Designing a nanobody against the lichenan-specific phosphotransferase enzyme IIB component

This site on the Bacillota lichenan-specific phosphotransferase enzyme IIB component poses a problem of mixed chemistry. Exposed methionine, isoleucine and valine side chains lie among amides, tyrosines and an arginine, so a binder has to cover greasy surface without stranding polar groups away from water. Every structure and change in binding described here is computed rather than measured.

Target sequence: MKNIMLMCNAGMSTSVLVRKMERVVEERNLELTIWAISETDFEKNWRKADAILLGPQVNYMKDKVIETVGDNVSVAVIDIVDYGRMNGEKVLDLAISLL

Starting nanobody: QVQLVESGGGLVQAGGSLRLSCAASGRTFRVIWMGWFRQAPGKEREIVGAIFDDNGGAYYADSVRGRVTISRDYAQNTVYLQMNSLKPEDTAVYYCAAAFMVGLGGTGDFGPTFYWGQGTQVTVSS

Here is the predicted structure of the unmutated complex.
Amino acid sequence: MKNIMLMCNAGMSTSVLVRKMERVVEERNLELTIWAISETDFEKNWRKADAILLGPQVNYMKDKVIETVGDNVSVAVIDIVDYGRMNGEKVLDLAISLL
Amino acid sequence: QVQLVESGGGLVQAGGSLRLSCAASGRTFRVIWMGWFRQAPGKEREIVGAIFDDNGGAYYADSVRGRVTISRDYAQNTVYLQMNSLKPEDTAVYYCAAAFMVGLGGTGDFGPTFYWGQGTQVTVSS
């Protein structure tokens, strides 16, 4: 069971995106879990992740996140168009590419 | 339906400034983000920057960081791009873009709606 960690600011948009990603996980019968966390909870939780996605609204944290996790976990920023369209499939495909 | 209408483009000398406006008209919804993309001749459309509704923060592409500011009039769903210290490589068609959340209380069932403007030309002469 792989854990995809999505770091963005809490909000309705993030919840919608996570639900759309979870639908794709179910449809493809994948062994994945998706967690959304805030940046304030990142430091104590990142070790639980097999891959980290950053929402575009926290893109400014990308370098700090990469410095923190090093080679232990792969990190990518969600494309702003994919985020705006709530494209759960493309965002999930990005996450899978990091595993 | 939403229409995005850009204005403020034109010809400007290198080192100059320009302010673009984009008004969202028609039936609008909760904003996910509003922002600006640009497309130079022979290049793919690229993000310039965007402002997000949930934290009010802005994203800026590295190529324009420090030279542009995005702001928003929430009452009129209008986004502005203030561009300073313009360079010839900033020459492009600038497109307003907006992503809106459509649905009851922002559930996932109705999904988002995404719109592009028609574009406004910015030309920076050397």
């Amino acid at each position: 069971m792989k854990n995809i960690m999505l770091m963005c600011n809490a909000g309705m948009s993030t919840s919608v995106l996570v639900r759309k990603m979870e639908r794709v996980v179910e449809e493809r019968n994948l062994e994945l879990t998706i967690w959304a966390i805030s940046e304030t909870d990142f430091e104590k939780n990142w070790r639980k992740a097999d891959a980290i996605l950053l929402g575009p609204q926290v893109n400014y944290m990308k370098d700090k996140v990469i410095e923190t996790v090093g080679d232990n976990v792969s990190v990518a920023v969600i494309d702003i168009v994919d985020y705006g369209r709530m494209n759960g499939e493309k965002v999930l495909d990005l996450a899978i590419s990091l595993l | 339906q939403v229409q995005l209408v850009e204005s403020g483009g034109g010809l400007v000398q290198a080192g100059g400034s320009l302010r673009l406006s984009c008004a969202a008209s028609g039936r609008t919804f909760r904003v996910i983000w509003m922002g600006w993309f640009r497309q130079a001749p022979g290049k793919e459309r690229e993000i310039v920057g965007a402002i997000f509704d949930d934290n009010g923060g802005a994203y800026y592409a590295d190529s324009v960081r420090g030279r542009v500011t995005i702001s928003r009039d929430y009452a009129q769903n209008t986004v502005y791009l203030q561009m300073n210290s313009l360079k010839p490589e900033d020459t492009a068609v600038y497109y307003c873009a907006a992503a809106f959340m459509v649905g009851l209380g922002g559930t996932g069932d109705f999904g988002p709606t995404f719109y592009w403007g028609q574009g406004t030309q910015v030309t920076v002469s050397s």

Numbering runs sequentially along each chain, with no antibody scheme. Substitutions are always in the binder, and each design is compared with its parent sequence, the best one so far.

I'd call I32W with Y59R a loser for predicted binding, by a large margin. In the parent sequence, I32 of CDR1 lies against target Y83 and M86, and Y59 of CDR2 against target N59. The variant cannot be placed reliably, so crowding by the bulky tryptophan is only a possible cause.

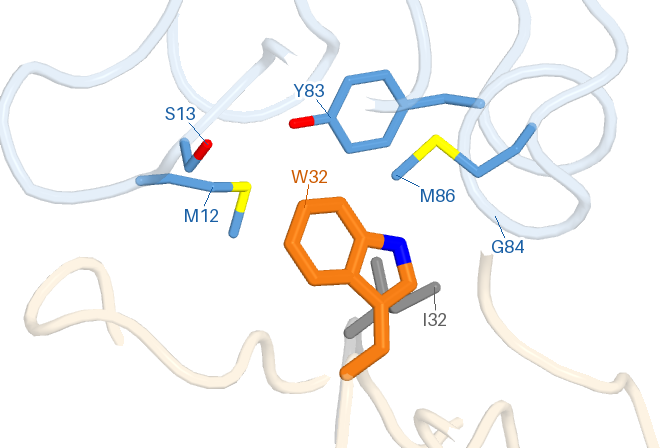
I32W is shown near target Y83, G84 and M86, with the old side chain gray, the new one orange and target residues blue. Here and below, any dashes link polar atoms that lie close in one sampled model; a bond that most other predictions lack is treated as absent in the text.

F52D with G105E is worth a look, because it is predicted to impair binding severely. Binder F52 covers target P56, Q57 and I80, while binder G105 makes no lasting contact. No dependable binding arrangement emerges, plausibly because aspartate puts a charge where a ring sheltered largely nonpolar surface.

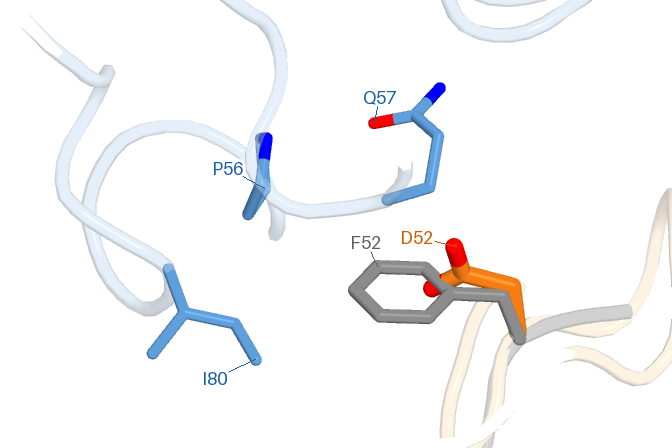
F52D is laid onto the parent's pose beside target P56, Q57 and I80.

Versus the parent sequence, R30Y with F114I is predicted to bind better. In CDR1, Y30 rests on target M12 as the arginine did. In CDR3, I114 keeps the contacts with target V81 and R85 and adds G84. Elsewhere, binder N55 reaches target Q57 and binder M101 leaves target M86. An aromatic ring may suit methionine, and a compact branched side chain may fit closer to the helix, but their contributions cannot be separated. Both substitutions are carried forward.

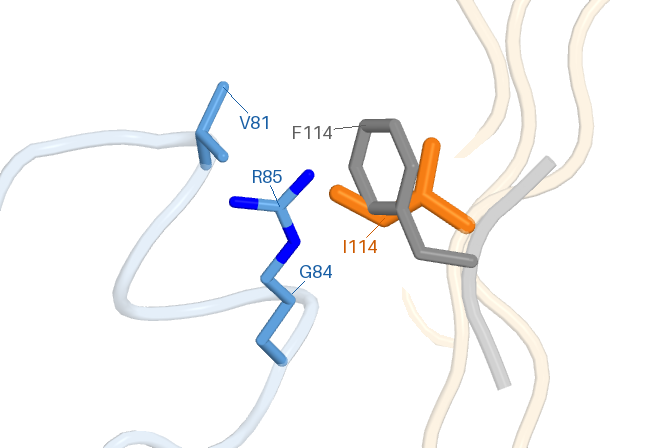
F114I is shown with target V81, G84 and R85.

Following I32D, A99D and I114E, the complex shows greatly impaired predicted binding. All three original binder residues touch target G84, within a stretch that includes V81, Y83 and M86. The model finds no convincing placement for the variant. Stripping water from clustered carboxylates probably costs more than nearby target R85 can repay.

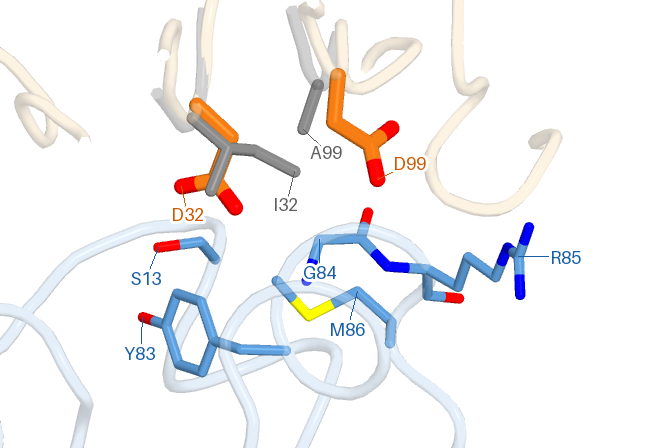
I32D and A99D are laid onto the parent's pose near target Y83, G84, R85 and M86.

I'd call the combination of Y30S, M101L and I114L a step back for predicted binding. S30 loses hold of target M12, and L114 retains target R85 but gives up V81 and G84. Binder L101 extends from target V16 to M12, S13 and M86, and binder D109 gains a salt bridge with target R23, while binder N55 leaves target N9 and Q57. The new contacts apparently do not make up for the lost ones.

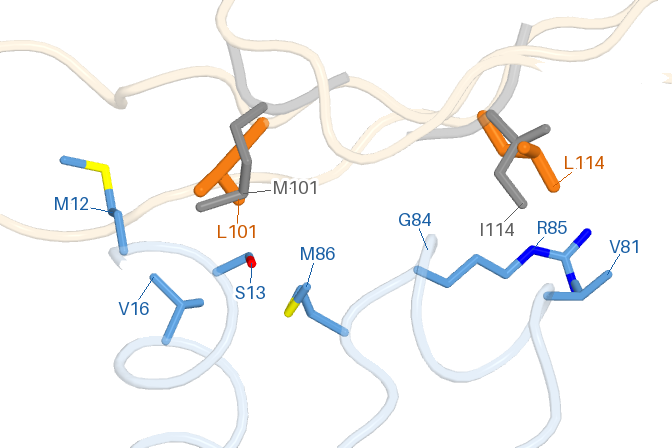
M101L and I114L are shown with target M12, V16, V81, R85 and M86.

The design with Y30F, F52W and Y59F merits a look, because its predicted binding is far worse. F30 still meets target M12, and W52 keeps target P56, Q57, I80 and Y83. Binder F59, however, loses target P56 and only grazes N59, and binder N55 parts from target N9 and Q57. The larger ring at position 52 may displace CDR2, although these modest contact changes do not fully explain so large a drop.

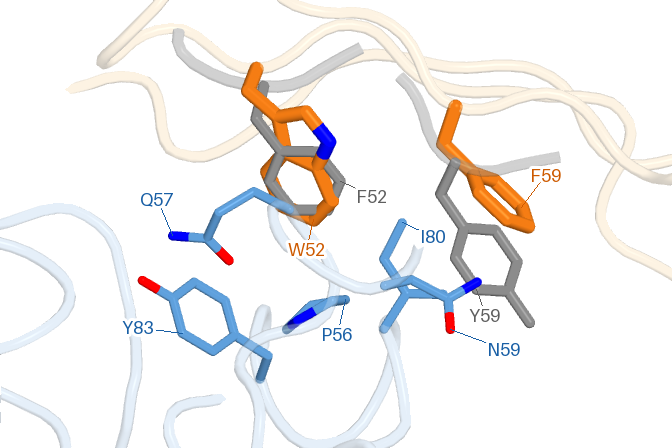
F52W and Y59F are shown with target P56, Q57, N59, I80 and Y83.

Versus the parent sequence, the design with Y30F, N55D and I114P is expected to bind far worse. The replaced residues touch target M12, the N9 and Q57 pair, and the patch around V81, respectively, and the variant has no trustworthy modelled complex. Proline could distort the end of CDR3, but the new charge in CDR2 is also a candidate.

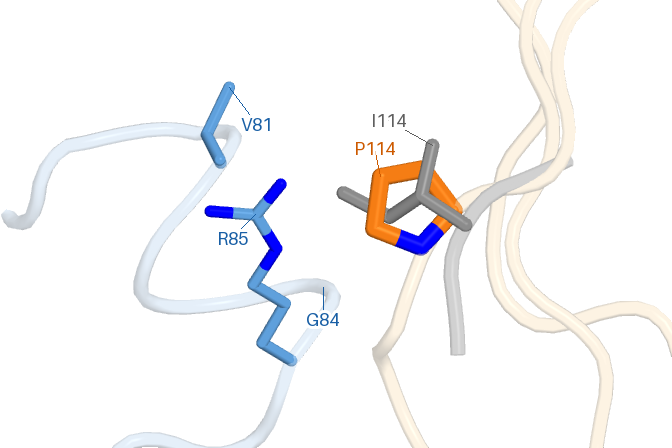
I114P is laid onto the parent's pose beside target V81, G84 and R85.

Following N55R, Y59W and P112S, the complex shows essentially unchanged predicted binding. R55 trades packing against target N9 and Q57 for a hydrogen bond to N9, and W59 preserves the contacts with target P56 and N59. S112 stays against target R85 and M86 and adds hydrogen bonding to their backbone. Binder D109 pairs with target R23, but binder D54 loses its hydrogen bond to target Q57. Gains and losses may cancel, and the parent sequence is kept.

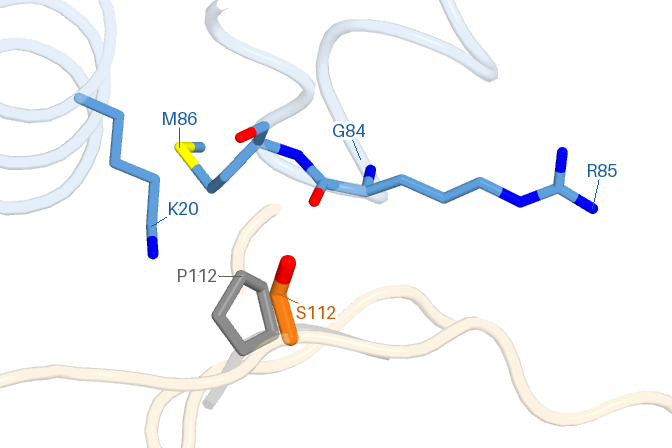
P112S is shown with target K20, G84, R85 and M86.

I'd call G57R, L104I and D109E together a winner for predicted binding. Where glycine had no stable contact, binder R57 lies against target Y60 and hydrogen-bonds to it, a pairing that suits arginine's flat, donor-rich tip. Binder positions 104 and 109 have no persistent target partner before or after. R57 is therefore the likeliest contributor, though no design tests it alone. All three substitutions join the parent sequence.

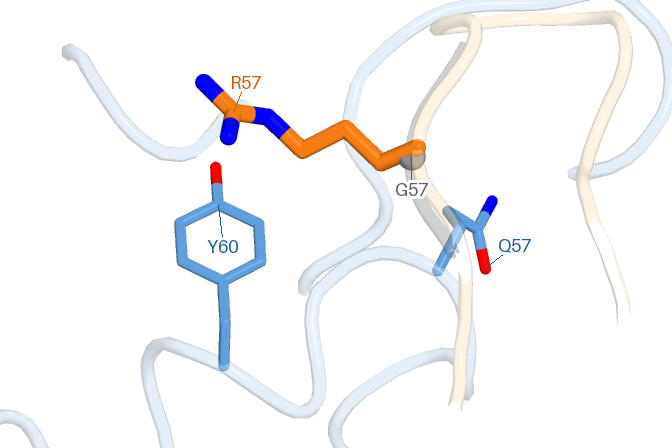
G57R is shown with target Q57 and Y60.

The set I32Q, F52W and Y59S is worth examining, because it sharply impairs predicted binding. Q32 keeps target Y83 but loses M86, and the short S59 no longer holds target P56 or N59. W52 retains the partners of the phenylalanine, yet binder W33 loses both its hydrogen bond to the target I80 backbone and its contact with target G84. This suggests that the disturbance spreads beyond the substituted positions.

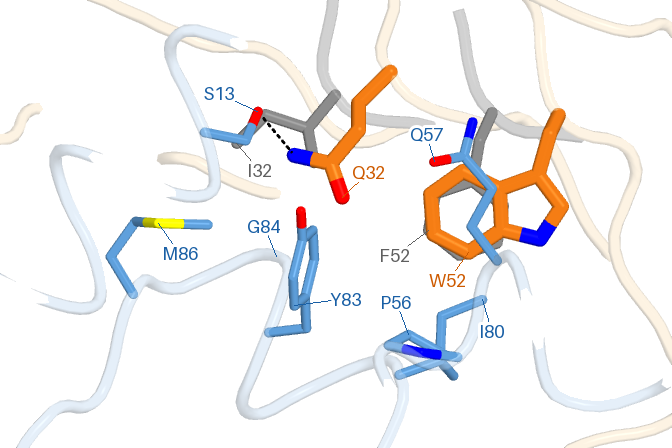
F52W and I32Q are shown with target P56, Q57, I80, Y83 and M86.

Versus the parent sequence, Y30R with Y59Q is predicted to bind worse. R30 still touches target M12, while Q59 keeps target N59 but loses P56. Binder F52 also slips off target Y83, and binder N55 off target N9 and Q57. A ring against the target's proline may help seat CDR2, though the return to arginine at position 30 could matter too.

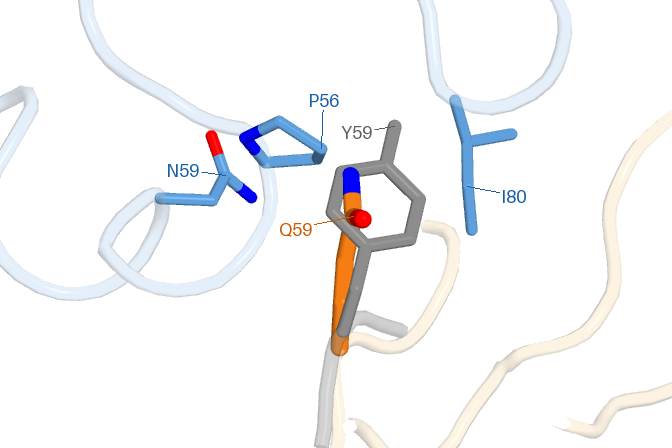
Y59Q is shown with target P56, N59 and I80.

Following D54E and I114E, the modelled complex shows impaired binding. The longer acid at binder position 54 hydrogen-bonds to target S13 instead of Q57. E114 forms a salt bridge with target R85 but abandons V81 and G84. An ion pair at the surface may be poor compensation for nonpolar packing.

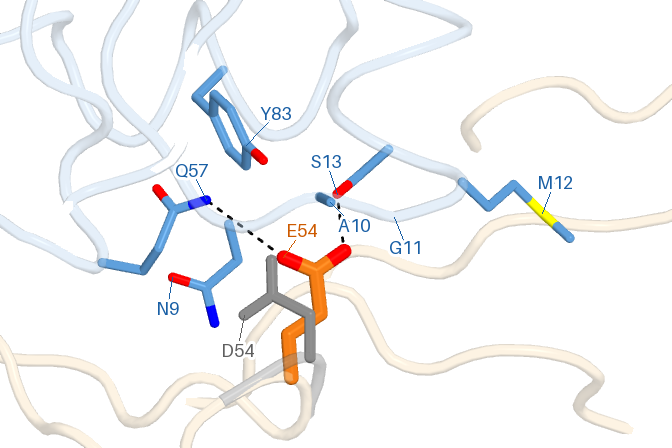
D54E is shown with target N9, M12, S13 and Q57.

I'd call D54E with I114G a loser for expected binding. E54 again switches from target Q57 to S13, bonding to both its side chain and backbone, while G114 has no side chain with which to cover target V81, G84 and R85. Because both D54E designs also remove I114, the cost of either change alone is unknown.

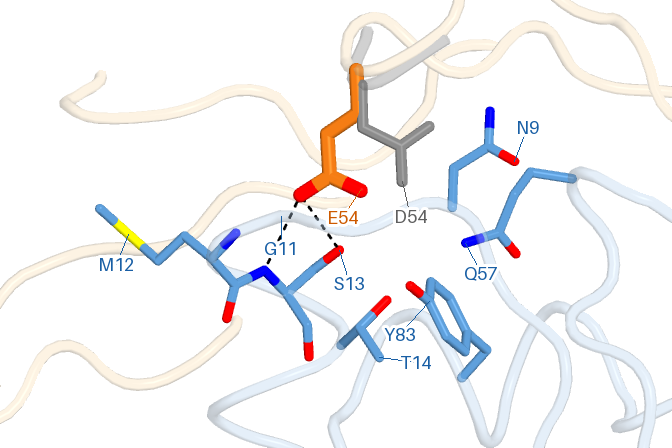
D54E is shown with target S13, T14, Q57 and Y83.

W33G with F52L deserves attention, because predicted binding falls steeply. In the parent sequence both rings lie against target I80, and W33 also hydrogen-bonds to that residue's backbone. The variant settles into no reliable orientation. Removing the indole and shrinking its neighbor probably hollows out the middle of the interface.

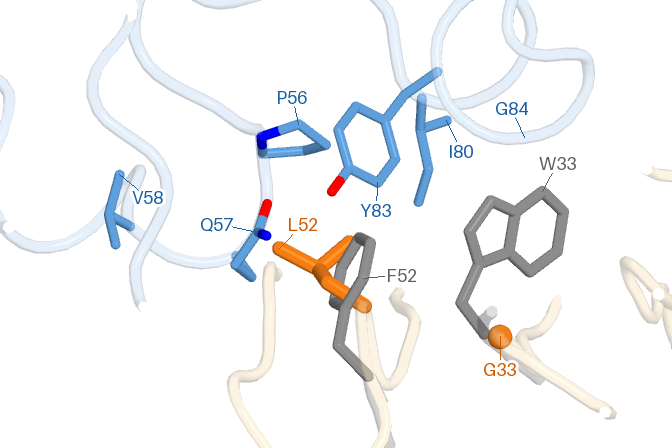
F52L and W33G are laid onto the parent's pose near target P56, Q57, I80, Y83 and G84.

Versus the parent sequence, I32Y with I114Y is predicted to bind far worse. Binder I32 fits against target Y83 and M86, and binder I114 against target V81, G84 and R85. With tyrosines there, the complex is too uncertain for contacts to be assigned. The rings may be too bulky for a close approach to this helix.

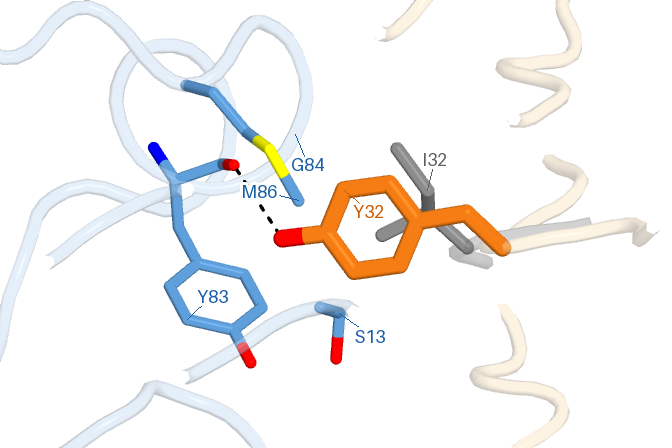
I32Y is shown with target S13, Y83, G84 and M86.

Following Y30F, N55D and P112L, the complex shows much weaker predicted binding. F30 stays on target M12, and L112 adds target K20 to R85 and M86. D55 hydrogen-bonds to target N9 but gives up the asparagine's packing and backbone hydrogen bond at target Q57. Binder D54 also loses its bond to target Q57, while binder R57 gains a salt bridge with target E39. Adjacent acids at positions 54 and 55 may unsettle CDR2, but the missing tyrosine hydroxyl or the loss of proline could also contribute.

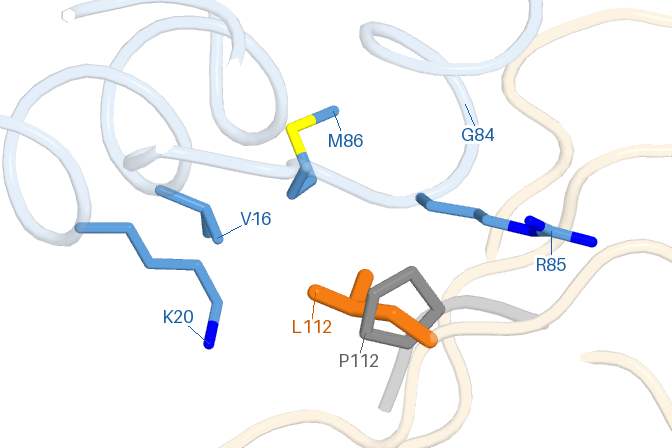
P112L is shown with target V16, K20, R85 and M86.

The best design overall carries R30Y, G57R, L104I, D109E and F114I. It is predicted to bind far better than the starting nanobody, with moderate confidence in the modelled interface.

Final sequence: QVQLVESGGGLVQAGGSLRLSCAASGRTFYVIWMGWFRQAPGKEREIVGAIFDDNGRAYYADSVRGRVTISRDYAQNTVYLQMNSLKPEDTAVYYCAAAFMVGIGGTGEFGPTIYWGQGTQVTVSS

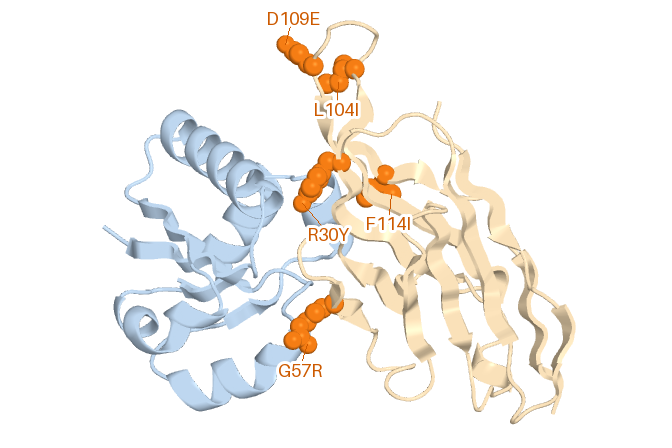
The whole final complex is shown with the target pale blue, the binder pale orange and side chains that differ from the start as orange spheres.

The predictions favor a closely fitted nonpolar surface over target I80 to M86. Binder W33 and F52 supply aromatic cover for target I80, with W33 also bonding to its backbone. Compact I32, A99, P112 and I114 fit around target G84 and its neighbors, and framework F37 and I47 meet target V81 and I80. Around this center, the predictions favor tyrosine at binder position 30 against target M12, tyrosine or perhaps tryptophan at 59 against target P56 and N59, binder D54 and N55 hydrogen-bonding to target Q57, and arginine at 57 reaching target Y60.

They disfavor acids in the nonpolar center, large rings at binder positions 32 and 114, the tested replacements of W33 and F52, and aspartate at 55. New salt bridges do not rescue designs that give up central packing. Since every design changes several residues, these preferences are inferences from combinations.